# Mutating a minibinder against Ligilactobacillus equi 8-oxo-dGTP diphosphatase

The target was 8-oxo-dGTP diphosphatase from Ligilactobacillus equi.

Target sequence: MTNTQIRAVAAVIGDGQGRYLMGRRKTDRIAGGKWEFPGGKVEAGESLREALKREIWEELGDQVEIGNLVCSTINHDYPWGQVTISFFAASLSSHHLKQVAASEFIWDTPEKLLQLDVLPASRSVLEELNGG

Starting binder sequence: EEEEEEEEEEEEEEEELREKLKELEELAKGNPEAQEMYESLKEILKAGNFEGLEEVMQWLLEHPDLFDEETLEKFAKNIFEIMPSLLI

Modelled complex:
């Protein structure tokens, strides 16, 4: 059994008024149709913040101002490896979103976003943002 | 250009996993417990949820008659390469 480590980052992009951006996975993808914060894997040689800037450009076609972690980095230990997921507070420079990786985007409050079919780690972050 | 290349790489990883899933399905024929584990794995990946994956992978490791350790390692690697995008 190989013990591999993979790091992922995601952006919790706020509008300054209590709403956050989520994207919907395209239906032809694994876990298609579910909602997530934009992000992806950290590649070799990148810092977490470098990876996030690259992922946001690739997914949204925008530049991002990255703040602090929203919560403690999420860690999943498996017999065959570990995955860590770091969620950073962020804001977009232009708000002219491209529809590249996601089938649709939404801006809403955590309370409303929790009503969507949200992927597990993103759901946990939304619960933190919602007080709870 | 970079957007297209990144998307194609992710599609290749998912396609490779789908091919491994078809291989697993074929190997599970004639074994009801293996078929149940295969169906569980499909549902776990559809849901983007790790909780049941550990049990399925453990079961596979305990049944080397169905596939060898090298095949299991490649399978786990394929899943593991995709999981970060399923866990976000």
């Amino acid at each position: 059994m190989t013990n591999t480590q993979i790091r992922a980052v995601a952006a919790v992009i706020g509008d300054g008024q209590g709403r956050y951006l989520m994207g919907r996975r395209k239906t032809d993808r694994i876990a298609g149709g579910k909602w997530e914060f934009p992000g992806g894997k950290v590649e070799a040689g990148e810092s977490l913040r470098e990876a996030l800037k690259r992922e946001i450009w690739e997914e949204l076609g925008d530049q991002v101002e990255i703040g602090n972690l929203v919560c403690s980095t999420i860690n999943h230990d498996y017999p065959w490896g570990q995955v860590t997921i770091s969620f950073f507070a962020a804001s977009l420079s232009s708000h002219h979103l491209k529809q590249v990786a996601a089938s649709e985007f939404i801006w809403d409050t955590p309370e409303k976003l929790l009503q969507l079919d949200v992927l597990p780690a993103s759901r946990s972050v939304l619960e933190e943002l919602n007080g709870g | 250009e970079e957007e297209e290349e990144e998307e194609e790489e992710e599609e290749e990883e998912e396609e490779e996993l789908r091919e491994k899933l078809k291989e697993l399905e074929e190997l599970a024929k004639g074994n009801p417990e293996a078929q149940e584990m295969y169906e569980s794995l499909k549902e776990i990946l559809k849901a983007g949820n790790f909780e049941g994956l550990e049990e399925v992978m453990q079961w596979l490791l305990e049944h080397p008659d169905l596939f060898d350790e090298e095949t299991l390692e490649k399978f786990a690697k394929n899943i593991f390469e995709i999981m970060p995008s399923l866990l976000i």

All structures and mutation effects described here came from computation, and none was measured in an experiment.

## The binder's helices and the loop at position 48

The first variant, E3L in the binder's first helix, was predicted to be neutral. The starting design had no reliable placement on the target, and trading an acidic side chain for a hydrophobic one did not give it one. The starting design remained the parent sequence.

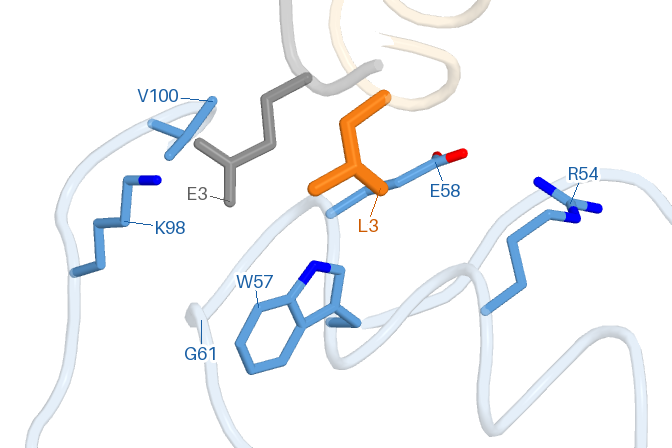
E3L near target W57, E58 and V100, with the old side chain in gray, the new one in orange and target residues in blue. These views use one predicted model apiece and draw its polar contacts as dashes; the discussion ignores those that don't recur across predictions.

E54Q, in helix 4, also came out neutral in the prediction. Glutamine removed a charge while keeping nearly the same shape, but the binding mode stayed unresolved and the mutation was not kept.

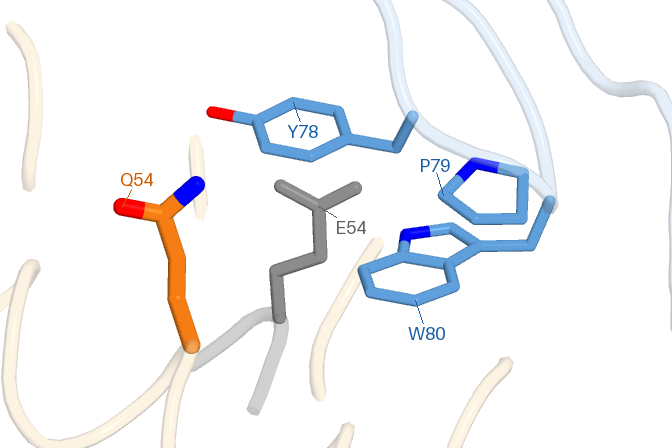
E54Q with target Y78, P79 and W80.

Placing a lysine in the loop between helices 3 and 4, G48K, was predicted to be deleterious. Neither version docked convincingly, so no contact could explain this. Glycine can adopt backbone angles that other residues find costly, and this turn may have needed that freedom.

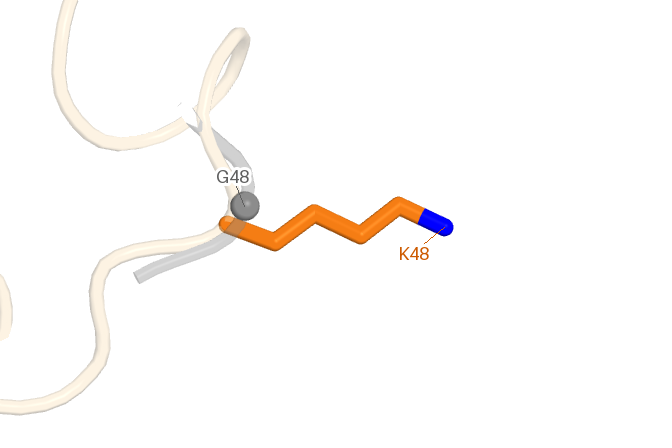
G48K, with the old binder overlaid on the new pose and no target residue close enough to draw.

L45Q in helix 3 had a deleterious predicted effect. The complex was still too uncertain to read, although a polar amide in place of leucine could have weakened the packing of the binder's own helices.

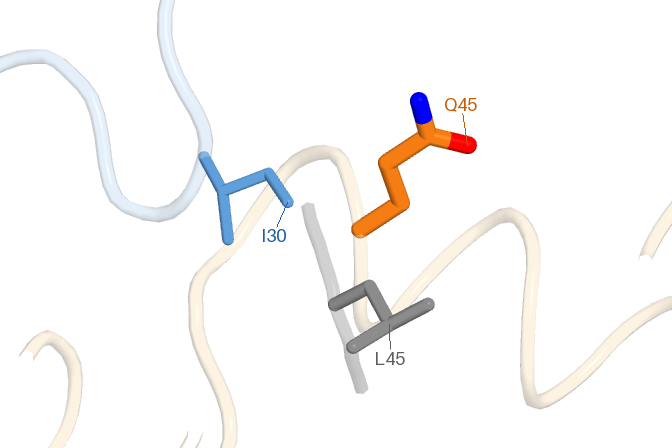
L45Q near target I30, with the old binder overlaid on the new pose.

The triple variant E13W/E14L/L45R was predicted to be deleterious as well. It made two helix 2 positions hydrophobic and put a charge in helix 3, without producing a credible complex. The loss could not be assigned to any one mutation, though both variants that replaced binder L45 with something polar fared worse than the parent sequence.

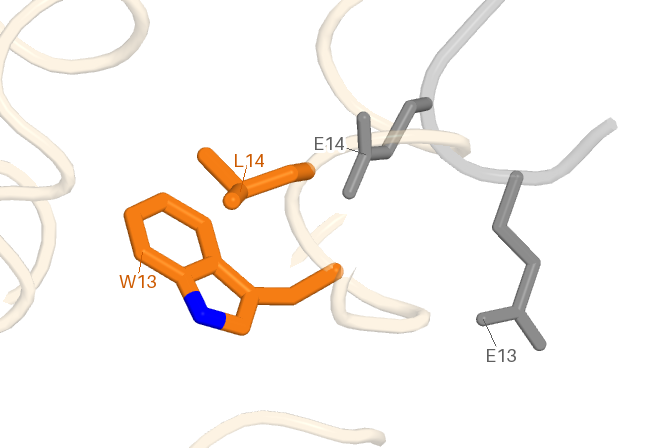
E13W/E14L, with the old binder overlaid on the new pose and no target residue within drawing range.

For M57E in helix 4, the prediction was deleterious. There were again no trustworthy contacts to compare. Glutamate is a poor substitute for methionine wherever the side chain is shielded from water, which may have been the problem.

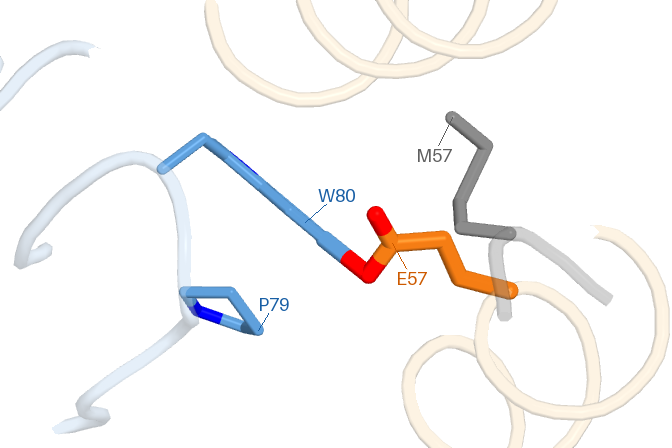
M57E beside target P79 and W80.

G48V was predicted to be deleterious and left the docking as uncertain as before. A long charged residue and a short hydrophobic one had now both done worse than glycine, suggesting that the loop's backbone geometry mattered more than side-chain polarity.

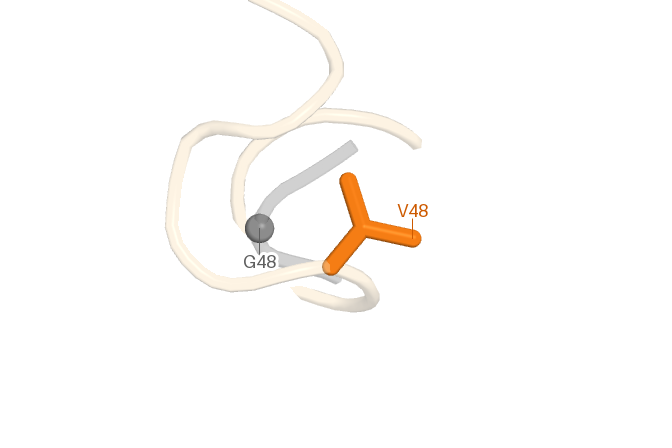
G48V, with the old binder overlaid on the new pose and no target residue near enough to show.

E3P registered as neutral in the prediction, and no dependable binding mode emerged. Proline usually disrupts helices, but it is often tolerated in their first turn. The parent sequence was still the starting design.

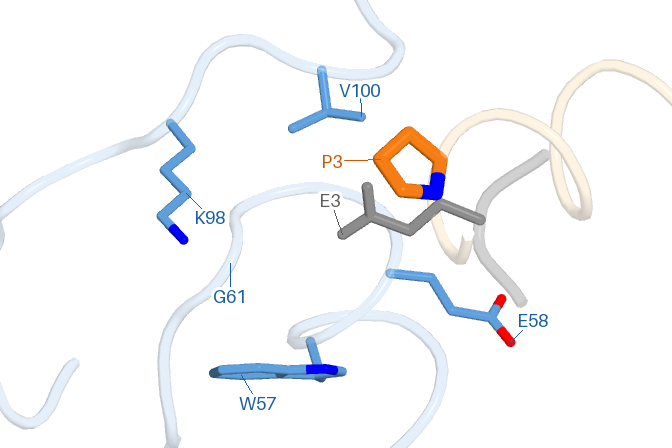
E3P near target W57, E58 and V100.

## Helix 2 and the binder's position 87

E14D, in helix 2, was predicted to be strongly beneficial. Where there had been no reliable complex, the binder now took up a defined position, with D14 forming a salt bridge to target R29. Aspartate carries the same charge as glutamate on a shorter, less flexible side chain, so placement of the carboxylate may have been what counted. Aspartate is also less comfortable within a helix and could have reshaped this acidic stretch. The variant became the parent sequence.

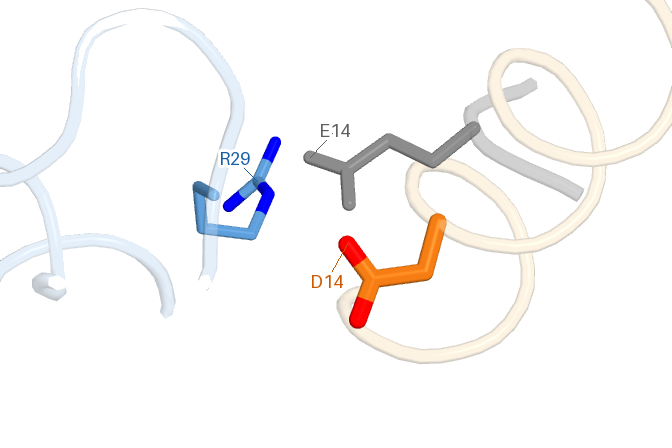
E14D with target R29, the old binder overlaid on the new pose.

L87I, at the end of helix 5, was predicted to be deleterious. Leucine had packed against target H76 and I85 and made a main-chain hydrogen bond with target A121. Isoleucine kept that bond and the I85 contact, but packed against A121 instead of H76, while binder L86 lost its contact with target I30. Branching next to the backbone probably suited this site less well, even at the same side-chain volume.

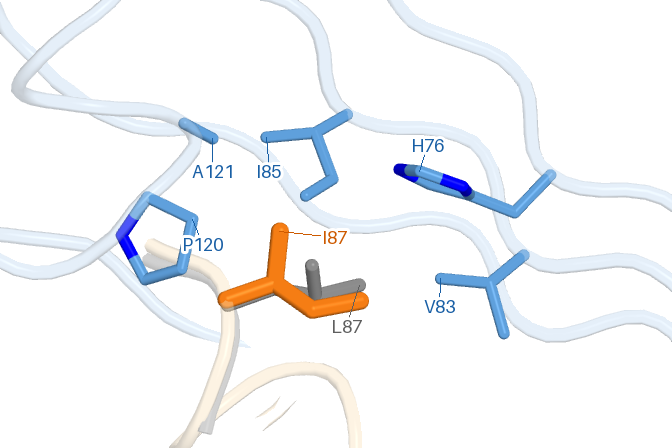
L87I among target H76, I85, P120 and A121.

With L87F, the predicted effect was strongly deleterious. Leucine's contacts with target H76, I85 and A121 gave way to a complex that could no longer be placed with confidence. A rigid aromatic ring was probably too bulky for a position whose backbone lay directly against the target.

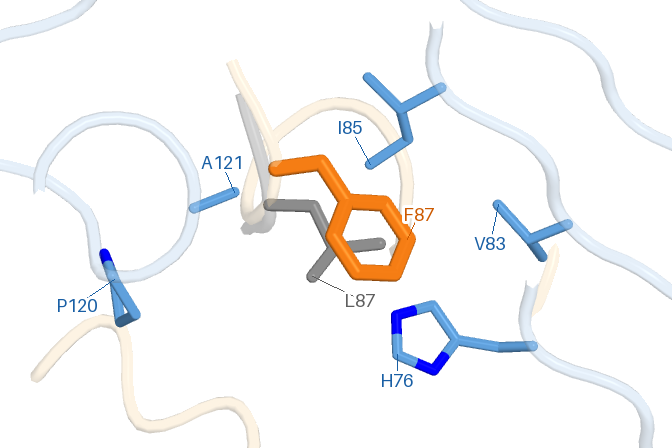
L87F with target H76, V83, I85 and A121.

L17I in helix 2 was predicted to be beneficial and was carried forward. Both isomers packed against target I30, so the differences lay elsewhere. Binder D14, F50 and M57 gained packing on target R29, P120 and Y78, respectively, while binder E54, A76 and F80 lost packing on target Y78, M1 and I6. The new shape may have let the whole binder settle a little differently, but the contacts gave no single explanation.

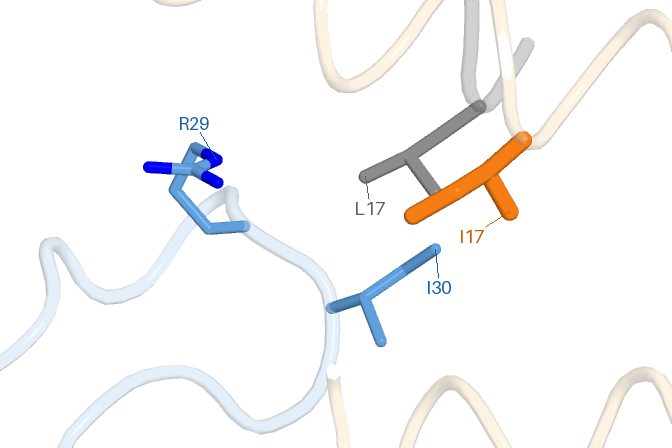
L17I next to target R29 and I30.

## Helix 4 and the C-terminal stretch

E54D gave a deleterious prediction. Binder E54 had only grazed target H76 and Y78, whereas aspartate hydrogen-bonded to both and packed against H76. Despite this and some new packing elsewhere, binder L45 and E81 lost their backbone hydrogen bonds to target A31 and K41, and binder F50 lost its contact with target P120. Engaging the shorter side chain may have pulled the binder away from more useful interactions, so the parent sequence kept E54.

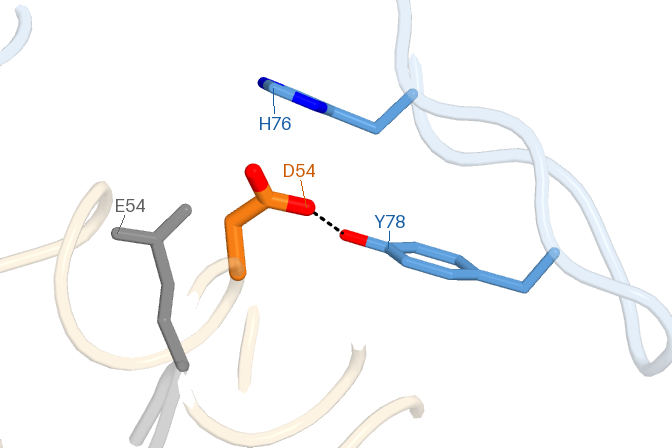
E54D facing target H76 and Y78.

S85V in helix 5 was likewise predicted to be deleterious. The backbone of binder S85 had accepted a hydrogen bond from target R25, and valine gave this up while packing against target I30. Binder I88 gained a backbone hydrogen bond to target S122 but lost contact with target F87. Valine's branching may have disturbed the backbone near R25, at a cost that the added hydrophobic contact did not cover.

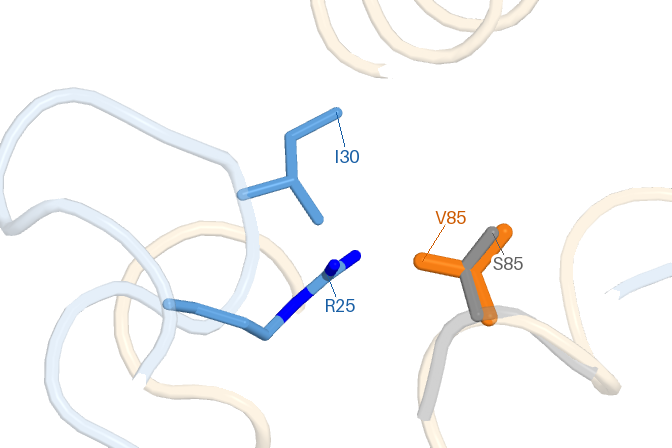
S85V with target R25 and I30.

The combination E15K/E81Y/I88M was predicted to be beneficial. Binder position 15 made no lasting target contact with either side chain. Position 81 kept its backbone hydrogen bond to target K41 but stopped packing on target I6. The most visible change was at the C-terminus, where binder I88 had rested on target I85 and F87. M88 kept I85, reached target A8, G39 and G40, and hydrogen-bonded through its backbone to target S122.

Methionine's flexible, unbranched chain plausibly fitted the space left by those small target residues. However, binder E11 and D14 also gained packing on target R29 and I30, and no variant separated the three mutations, so none could take sole credit. All three entered the parent sequence.

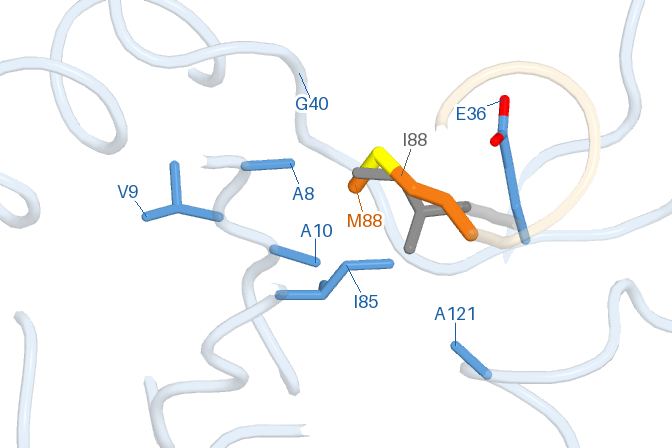
I88M among target A8, A10, G40 and I85.

## The N-terminal loop and the interface flanks

The binder loop mutation E9S was predicted to be neutral. Glutamate had no persistent partner on the target, and serine only brushed target E58. Binder E10 gained a salt bridge to target R29 as binder E11 lost its packing there, which suggested that neighboring acidic residues could stand in for one another. The parent sequence was retained.

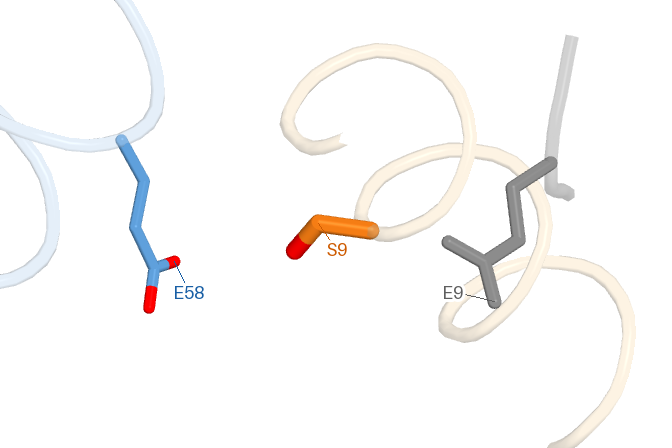
E9S near target E58, with the old binder overlaid on the new pose.

L61F in helix 4 produced a neutral prediction and was not adopted. Leucine had covered target P79 and W80, while phenylalanine touched only W80. Among other shifts, binder E13 gained a salt bridge to target K41, and binder D14 lost its hydrogen bond and packing with target I30. The gains and losses apparently balanced, leaving no advantage to an aromatic ring beside the tryptophan.

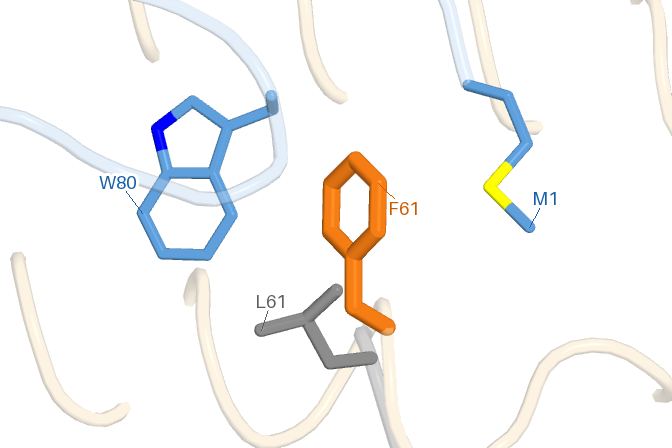
L61F with target M1 and W80, the old binder overlaid on the new pose.

Together, E13Y/S85M/L87S were predicted to be neutral. Binder E13 had been in marginal contact with target R29 and K41, whereas tyrosine hydrogen-bonded to the backbone of target A101. Binder M85 packed against target R25 and I30 and, unlike valine, preserved the backbone hydrogen bond to R25. Binder S87 lost leucine's packing on target I85 and A121, but kept the main-chain bond to A121 and both touched and hydrogen-bonded to target H76. Elsewhere, binder M83 gained contact with target H76, while binder M88 lost target A8 and the N-terminal packing on target R29 and I30 thinned.

Position 87 could therefore hold a small polar residue, at least in this company. Keeping the H76 contact may have distinguished serine from isoleucine, although the other mutations could also have masked a cost. The parent sequence did not change.

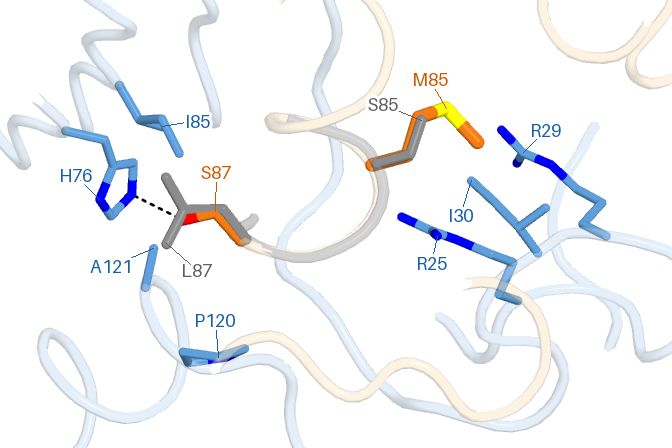
S85M/L87S with target R25, I30, H76, I85 and A121.

F80L, in helix 5, was predicted to be beneficial and was kept. Phenylalanine had packed against target T4, Y78, W80, G81, Q82 and V83. Leucine gave up T4 and Q82 but held the rest. Binder E73 and K77 gained packing on target W80 and T4, respectively, while binder L60 lost contact with W80. The smaller side chain may have allowed helix 5 to lie closer to the target, with neighboring residues taking over part of the surface.

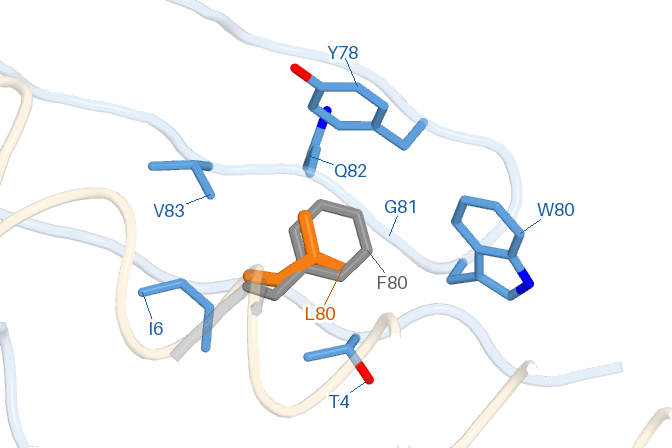
F80L against target Y78, W80, G81 and V83.

## The interface as a whole

The best design was the F80L variant, which carried E14D/E15K/L17I/F80L/E81Y/I88M relative to the start. It had a confidently modelled interface and was predicted to be far better than the starting design.

Final binder sequence: EEEEEEEEEEEEEDKEIREKLKELEELAKGNPEAQEMYESLKEILKAGNFEGLEEVMQWLLEHPDLFDEETLEKFAKNILYIMPSLLM

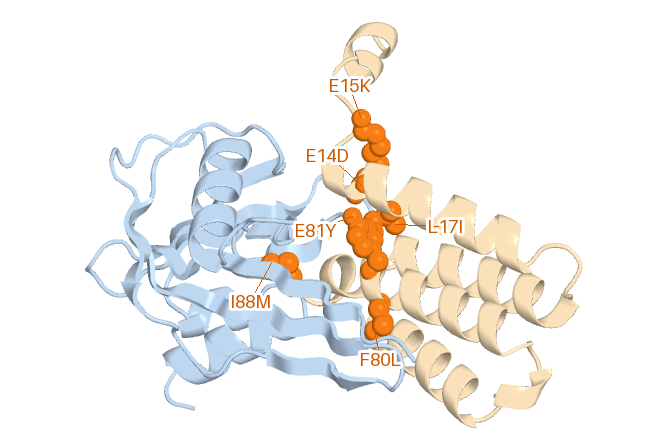
The final complex, with the target in pale blue, the binder in pale orange and the side chains that differ from the start as orange spheres.

Around target R25, R29 and I30, the predictions favored acidic residues next to hydrophobic ones. Binder D14 paired with R29 and hydrogen-bonded to the I30 backbone, and binder E13 formed salt bridges with both arginines in the final model. Binder I17 and L45 packed against I30, with L45 also making a main-chain bond to target A31. Aspartate at position 14 gave the largest predicted gain, and isoleucine was preferred over leucine at 17.

The target surface from H76 to V83 called mainly for nonpolar side chains of moderate size. Binder M57, L61, L80 and M83 covered the region around target Y78 and W80, while binder F50 lay against target H76 and P120. Leucine was favored over phenylalanine at binder position 80 and did just as well at 61.

At the binder's C-terminus, the predictions favored side chains compatible with the backbone hydrogen bonds from positions 81, 85, 87 and 88 to target K41, R25, A121 and S122, respectively. Leucine suited position 87, and methionine at 88 reached target A8, A10, G39 and G40, although its benefit was seen only alongside E15K/E81Y.

The changes to avoid, on these predictions, were an aromatic ring at binder position 87, branching next to the backbone at 85 or 87, and aspartate at 54, whose new hydrogen bonds came with losses elsewhere. Replacing binder G48 or making L45 or M57 polar was also disfavored, though that evidence came from designs with no reliable binding mode.